# Designing a minibinder against an MGMT family protein

The target is an MGMT family protein from Actinomycetaceae.

Target sequence: MRTELILRLVEQIPPGKAATYGQIARIVGTGARVVGRVMVQWGESVPWWRVVNVHGKFPKNLRSGARSHWVDEGMMMLGDGEQIDLNRCQVDDELLESNCQKIREILRKEADENGCQVFQ

Starting binder sequence: SRELRFFLSRFKRAPKRSSSPRSYLEFAARKAEELGFSELARAIRRLLAEDVEEALRWFREFLRSN

Predicted complex (target, then binder):
């Protein structure tokens, strides 16, 4: 399960930047549906407003909450605040790839430590 | 358990990004219930019904102790 990797990667998206579900999925090596499910199940625990569809939008019921966060972070927007300007705000793949590698190593070490404690 | 360790890890990290104490604790109670930690879910909800700040202090201590 890649749930924790996805969540930690989202946590590392800088304020004022955003990623798409497909972008995260590609970097992690999984499907966009998997990223979406993780965000439905655990998104409240991460800066979920920084993860958007390819149009820079959320479903209508989440837009007001997302817009509040976007304003707070100085996120560049289009369409009277209905969507993020991804051309200006999308986080670089290189940054996400670098963070993904670091998080994989951290999680590997955490699993080894937990395995040691459990079997010891 | 692995489920408990994941729960603890997530909620220890989540306070840095939480919108409000009530929302954070309601989310914690829902996830605890989903993962089968029914006594924890009930404890959080009971304290929330009385005093959000007390519930938050109790939950933070629970996280620190586990």
């Amino acid at each position: 399960m890649r749930t924790e990797l996805i969540l930690r990667l989202v946590e590392q998206i800088p304020p004022g930047k955003a990623a798409t579900y497909g972008q995260i999925a590609r970097i992690v090596g999984t499907g966009a549906r998997v990223v979406g499910r993780v965000m439905v199940q655990w998104g409240e625990s991460v800066p979920w407003w920084r993860v958007v569809n390819v149009h820079g939008k959320f479903p209508k019921n989440l837009r007001s909450g997302a817009r509040s966060h976007w304003v707070d972070e100085g996120m560049m927007m289009l369409g009277d605040g209905e969507q993020i300007d991804l051309n200006r705000c999308q986080v670089d793949d290189e940054l996400l790839e670098s963070n993904c590698q670091k998080i994989r190593e951290i999680l590997r070490k955490e699993a080894d430590e937990n395995g040691c404690q459990v079997f010891q | 358990s692995r489920e408990l360790r994941f729960f603890l890890s997530r909620f220890k990290r989540a306070p840095k990004r939480s919108s409000s104490p009530r929302s954070y604790l309601e989310f914690a109670a829902r996830k605890a219930e989903e993962l089968g930690f029914s006594e924890l879910a009930r404890a959080i909800r009971r304290l929330l019904a009385e005093d959000v700040e007390e519930a938050l202090r109790w939950f933070r201590e629970f996280l620190r102790s586990n």

The structures and binding effects described here are all model predictions, not experimental findings.

Step 1. What does R10H+F27E+R30N+K31M do to the starting design? Prediction: binding is expected to be far weaker. The variant cannot be placed reliably on the target. It replaces binder Arg10, which forms salt bridges with target Glu4 and Glu11, and binder Arg30, which pairs with target Glu44. Losing these charge pairs probably hurts, though no single mutation can be blamed.

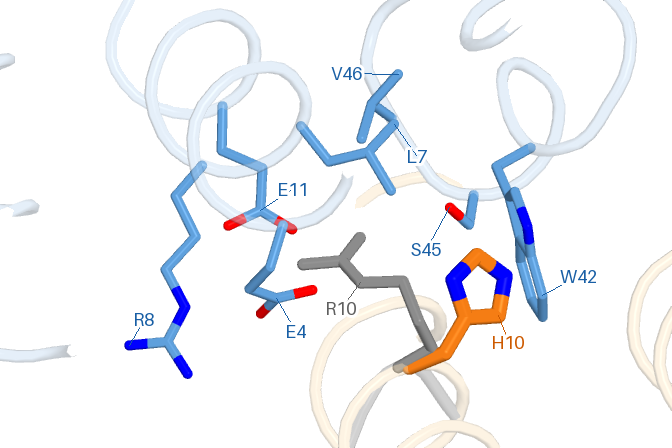
R10H overlaid on the earlier pose near target Glu4, Glu11 and Trp42, with the old side chain gray, the new one orange and target residues blue. Here and below, any dashes link polar atoms that lie close in one sampled model; some don't hold up in repeat predictions, and the text doesn't count them.

Step 2. How does R5F+R10N+F27R+K31Y compare with the start? Prediction: this is expected to be a much weaker binder. Its position on the target is uncertain. Binder Arg5 has no steady partner to lose, but asparagine at position 10 is short and neutral, and cannot reproduce arginine's salt bridges.

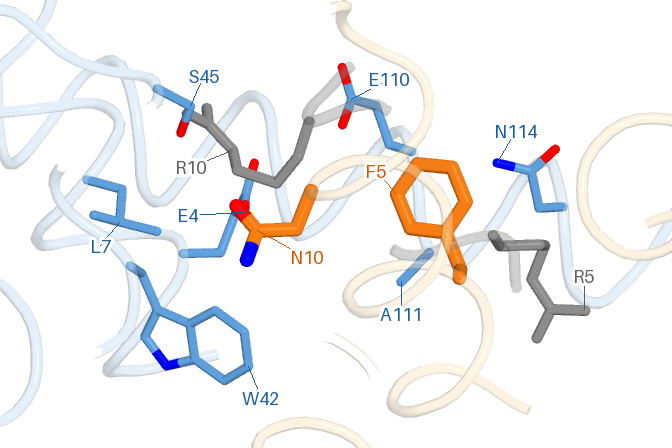
R10N and R5F, with target Glu4, Leu7, Trp42 and Asn114.

Step 3. What happens with K31W alone? Prediction: predicted affinity decreases sharply. Lys31, in binder helix 2, hydrogen-bonds to the backbone of target Gln41 and lies against target Trp42. With tryptophan, no dependable complex emerges, suggesting that a bulky ring cannot replace a flexible chain with a charged tip here.

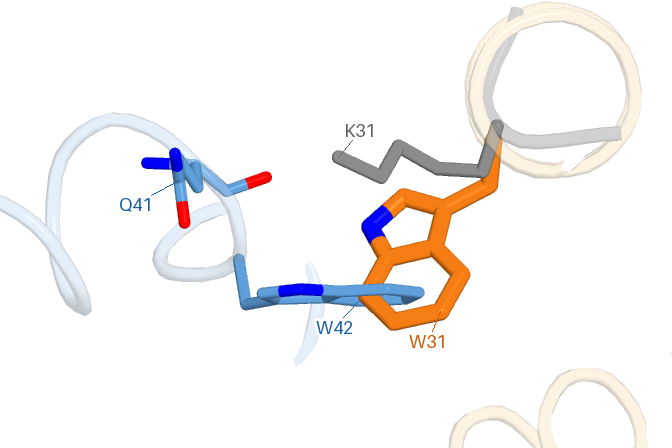
K31W overlaid on the earlier pose, beside target Gln41 and Trp42.

Step 4. What follows from R10M+A14Q+R17F+F27R? Prediction: modelled binding is far weaker. The new contacts are uncertain. Methionine keeps some of binder Arg10's length but none of its charge, and F27R removes a ring that rests on target Trp42, Glu44 and Ser45. Either loss could matter.

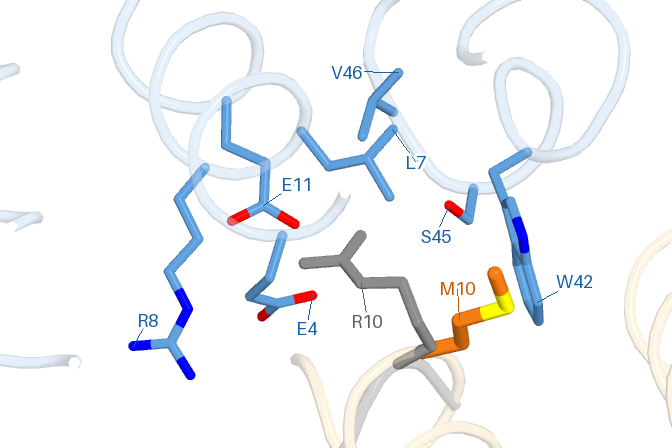
R10M overlaid on the earlier pose, near target Glu4, Leu7 and Glu11.

Step 5. How does the binder respond to R17Y? Prediction: predicted affinity is about unchanged. Arg17, in a binder loop, sits near the like charge of target Arg50. Tyrosine removes that pairing and meets target Glu11, Ser45, Val46 and Pro47, while the binder shifts position. These contacts do not explain the lack of gain, and the start remains the working design.

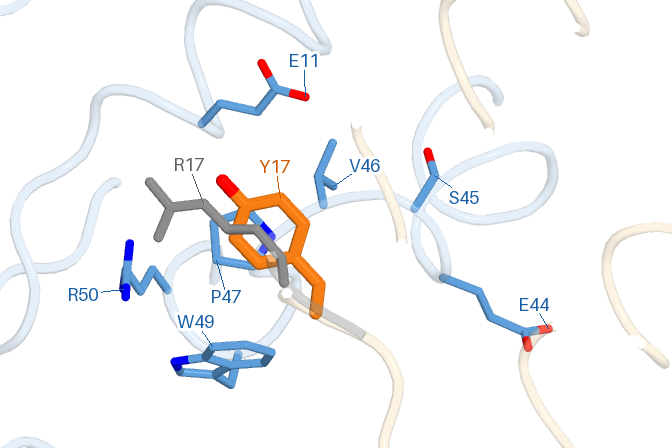
R17Y, with target Glu11, Ser45, Val46, Pro47 and Arg50.

Step 6. What is the effect of S9N+F11W+R17I+R30H? Prediction: a much weaker binder is expected. No clear binding arrangement is found. Histidine, shorter and mostly neutral, is probably a poor substitute for binder Arg30 opposite target Glu44, but the other mutations may contribute.

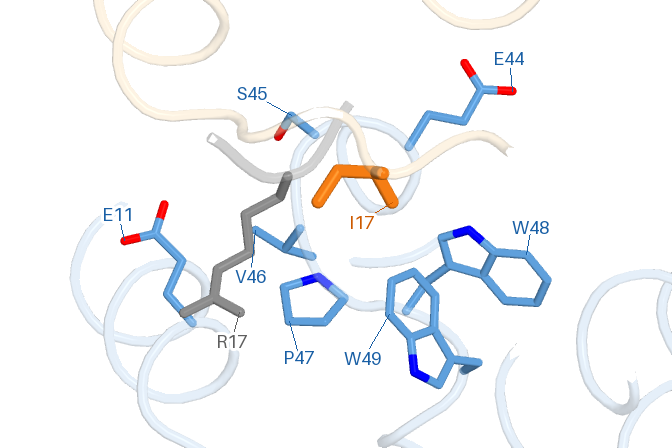
R17I, with target Glu11, Val46, Pro47 and Trp49.

Step 7. Where does R10Y+R13Q+F27R+L35I lead? Prediction: predicted affinity decreases greatly. Arg10 and Arg13, a turn apart on binder helix 1, both form salt bridges with target Glu11. Neutralizing them together may help explain why the variant has no well-defined placement.

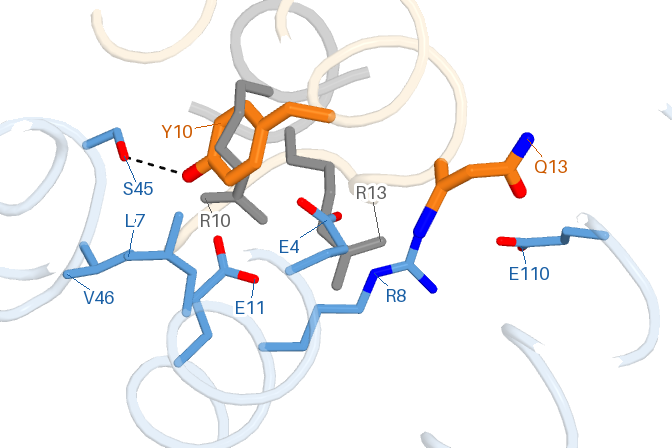
R10Y and R13Q, with target Glu4, Arg8 and Glu11.

Step 8. What happens with R17W alone? Prediction: predicted binding is stronger. The binder loses its positive charge near target Arg50, and tryptophan spreads across target Glu11, Ser45, Val46, Pro47 and Trp49. Tyrosine removes the same charge without benefit, so the gain plausibly comes from the larger ring, which also reaches target Trp49. R17W enters the working design.

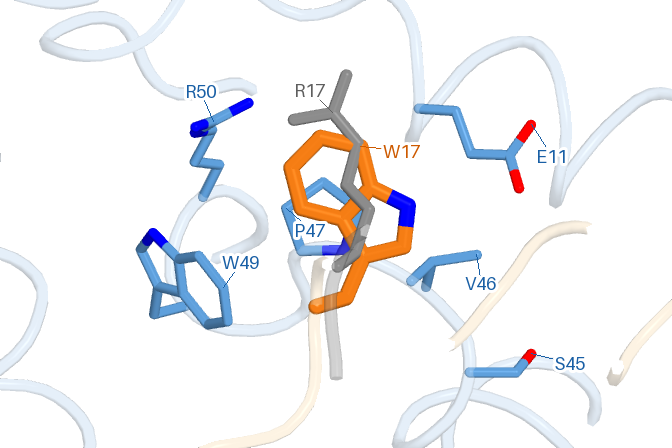
R17W, with target Glu11, Val46, Pro47, Trp49 and Arg50.

Step 9. How does this working design take F6V+A14N+W17K+F27E? Prediction: it is expected to become a far weaker binder. Three aromatic rings disappear, including binder Phe6, which contacts target Thr3, Glu4 and Trp42. F27E also puts an acid where the binder faces target Glu44. Lost packing and repulsion are plausible causes, although the modelled complex is too uncertain to show them.

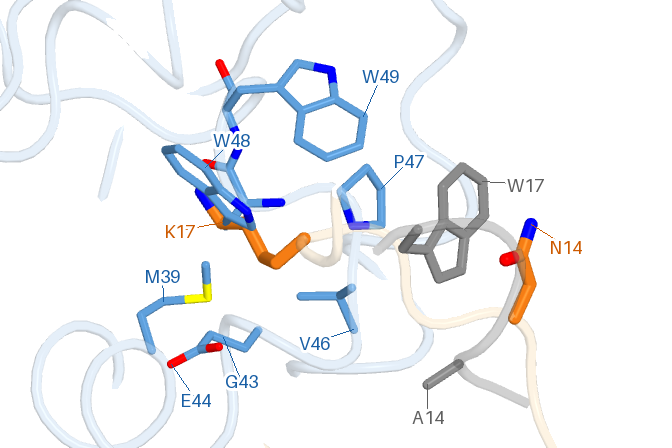
W17K and A14N overlaid on the earlier pose, near target Glu44, Pro47 and Trp49.

Step 10. What does F6A+R13I+A14K do? Prediction: computed binding is much weaker. The binder gives up the Phe6 ring and the salt bridge from Arg13 to target Glu11, and finds no convincing fit. Binder Ala14 sits against target Ser45, where a long lysine may be crowded.

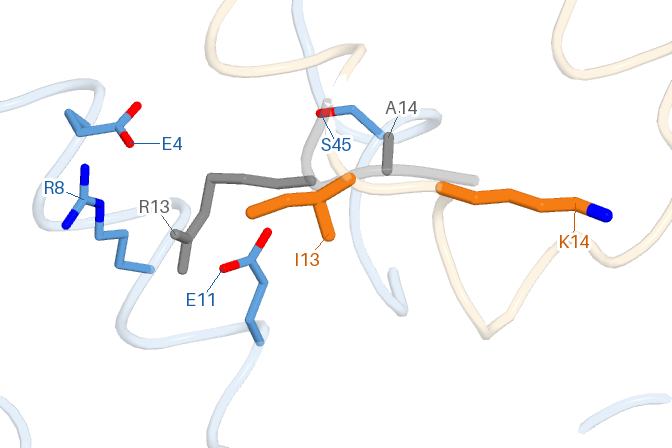
R13I and A14K overlaid on the earlier pose, near target Arg8, Glu11 and Ser45.

Step 11. What follows from S18H+A43R+A55G? Prediction: predicted affinity increases. In the binder loop, Ser18 has no steady partner, whereas histidine rests against target Glu44 and hydrogen-bonds to its backbone. Binder positions 43 and 55, in helices 3 and 4, make no lasting target contact before or after, and binder Phe27 loses touch with target Trp42. His18 is a plausible contributor but is not tested alone. All three mutations are kept.

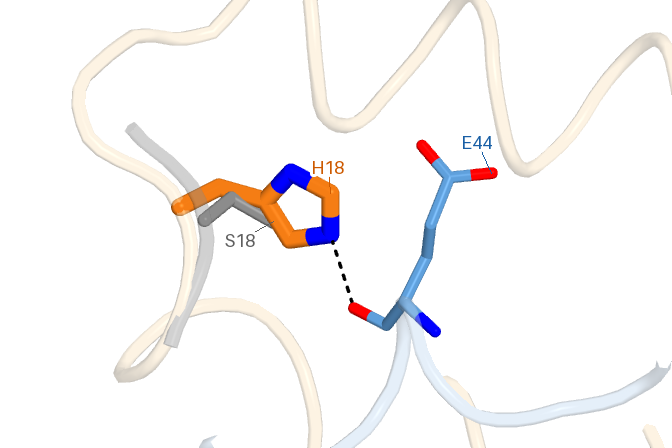
S18H, with target Glu44.

Step 12. What is the effect of R5H+A14L+F27W+R30Q? Prediction: predicted binding is far weaker. Glutamine cannot keep binder Arg30's salt bridge with target Glu44, and larger side chains at binder positions 14 and 27 may crowd target Ser45. Without a trustworthy structure for the variant, these explanations remain inferences.

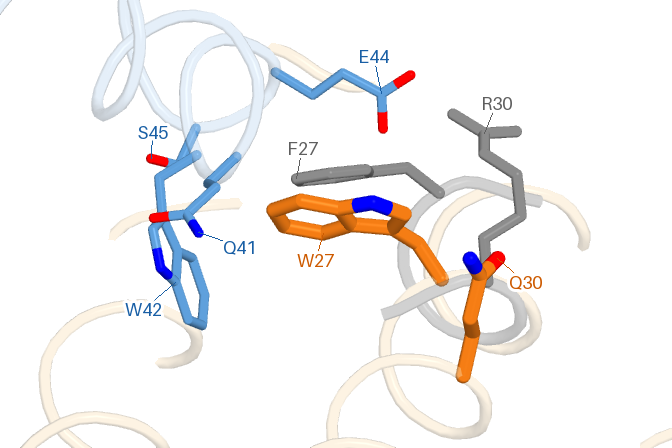
F27W and R30Q, with target Trp42, Glu44 and Ser45.

Step 13. Where does S9I+L35K+V52A+S65R lead? Prediction: this is expected to be a far stronger binder. Ser9 in binder helix 1 only grazes target Glu4 and Arg8, while isoleucine settles against target Phe119, a natural partner for a nonpolar side chain. L35K loosens a contact with target Trp42, and binder Trp17 loses its contact with target Ser45. Positions 52 and 65 in binder helix 4 still lack steady target partners. The new nonpolar contact may help, but the gain belongs to the whole set, which joins the working design.

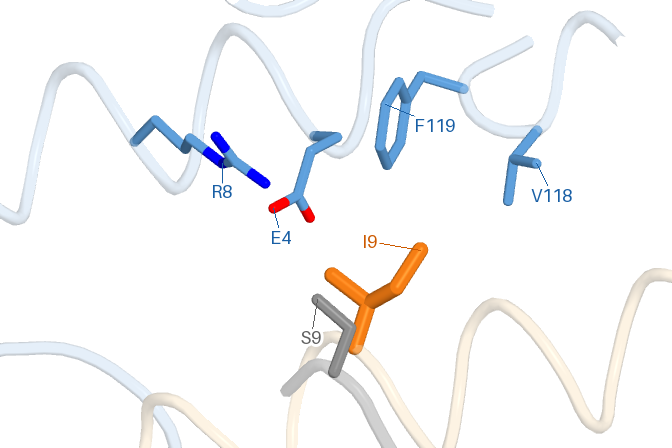
S9I, with target Glu4, Arg8, Val118 and Phe119.

Step 14. How does the binder respond to I9S+K12R+W17Y+H18E? Prediction: predicted affinity decreases steeply. On the binder, Ser9 loses the contact with target Phe119, Tyr17 falls short of target Trp49, and Glu18 lacks the hydrogen bond to the backbone of target Glu44. Binder Arg12, like the lysine before it, has no steady partner. The result suggests that the lost contacts matter, without separating their contributions.

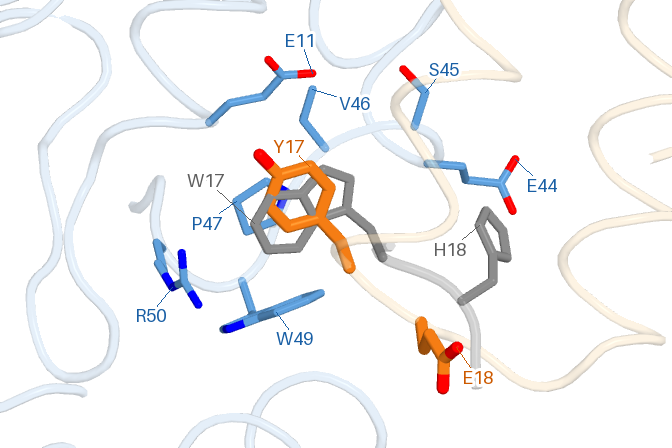
W17Y and H18E, with target Glu11, Glu44, Pro47 and Trp49.

Step 15. What does R5Q+R10N+R13I+F27D do? Prediction: a far weaker binder is expected. Binder Arg5, which now leans on target Val118, is replaced along with both arginines that pair with target Glu11. Adding aspartate near target Glu44 probably worsens the charge match, and the variant's placement is unresolved.

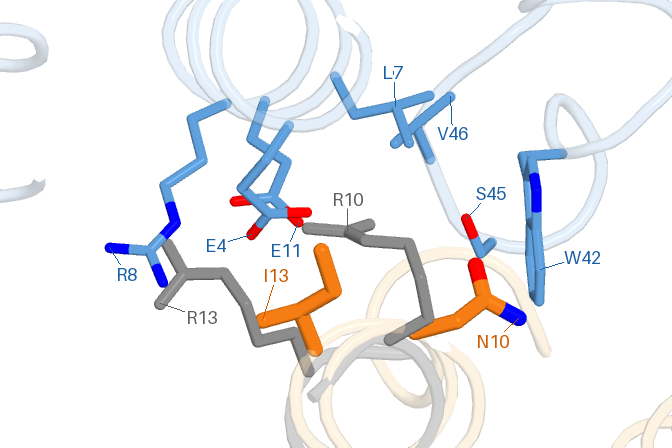
R10N and R13I overlaid on the earlier pose, near target Glu4, Arg8 and Glu11.

Step 16. What happens with K31N alone? Prediction: modelled binding is much weaker. No reliable complex is obtained. Asparagine can donate hydrogen bonds, but it is uncharged and may be too short to lie along target Trp42 and reach the backbone of target Gln41. Together with K31W, this points to a specific preference for lysine's shape and charge.

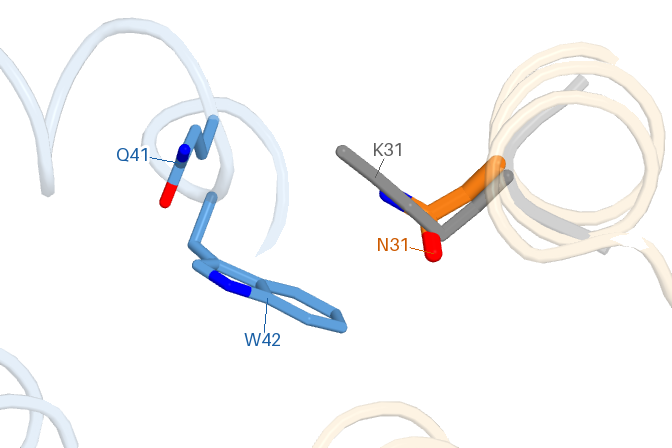
K31N, with target Gln41 and Trp42.

Step 17. What follows from R2S+F7Y+R30G+K31I? Prediction: computed affinity decreases greatly. Binder Arg2 and Phe7 have little or no target contact, so suspicion falls on helix 2, which loses the side chains that bond to target Glu44 and Gln41. Glycine may also loosen that helix, though the variant's binding geometry is unclear.

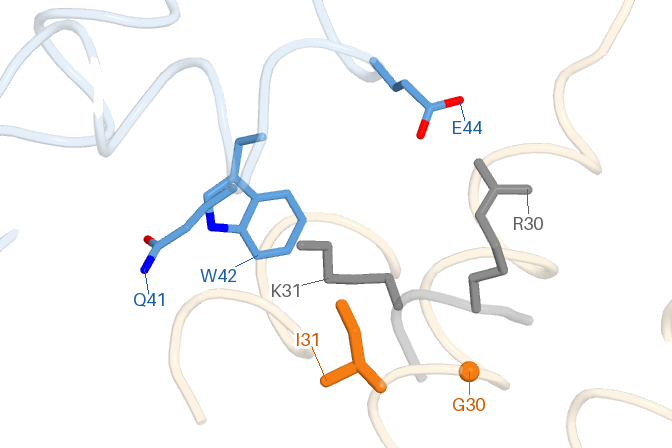
K31I and R30G overlaid on the earlier pose, near target Gln41, Trp42 and Glu44.

Step 18. What is the effect of R5F+F6E+R10I+W17L? Prediction: predicted binding is far weaker. F6E brings a negative charge toward target Glu4, R10I removes that residue's salt-bridge partner, and W17L offers less surface to target Pro47 and Trp49. Any of these could explain why no credible complex appears. The working design stays as it is.

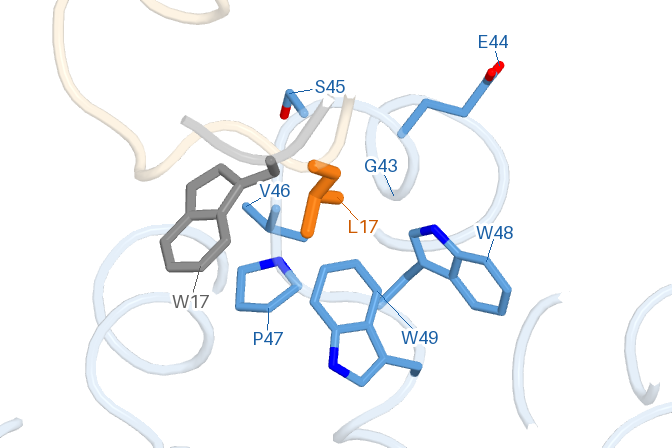
W17L overlaid on the earlier pose, near target Val46, Pro47 and Trp49.

The best design overall comes from step 13 and carries S9I+R17W+S18H+L35K+A43R+V52A+A55G+S65R. It is expected to be a far stronger binder than the start, and its interface is predicted with confidence.

Final binder sequence: SRELRFFLIRFKRAPKWHSSPRSYLEFAARKAEEKGFSELARRIRRLLAEDAEEGLRWFREFLRRN

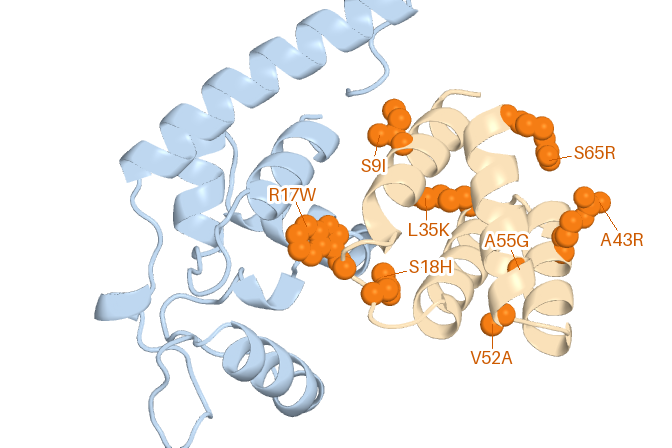
The whole final complex, with the target pale blue, the binder pale orange and side chains that differ from the start as orange spheres.

Against this target, the predictions favor long, positive side chains facing its glutamates: binder Arg10 for target Glu4 and Glu11, binder Arg13 for target Glu11, and binder Arg30 for target Glu44. They also favor aromatic packing, with binder Phe6 and Phe11 against target Trp42, and binder Phe27 over target Glu44 and Ser45. Support for these positions comes from modelled contacts and combined mutations.

The clearest preferences, each tested alone, are binder Lys31 reaching the backbone of target Gln41, and binder Trp17 covering target Val46, Pro47 and Trp49. The favored combinations add nonpolar binder Ile9 against target Phe119 and a hydrogen bond from binder His18 to the backbone of target Glu44. The predictions argue against replacing binder Lys31, neutralizing the salt-bridging arginines, shrinking the aromatic side chains, or placing acids at binder positions 6 and 27.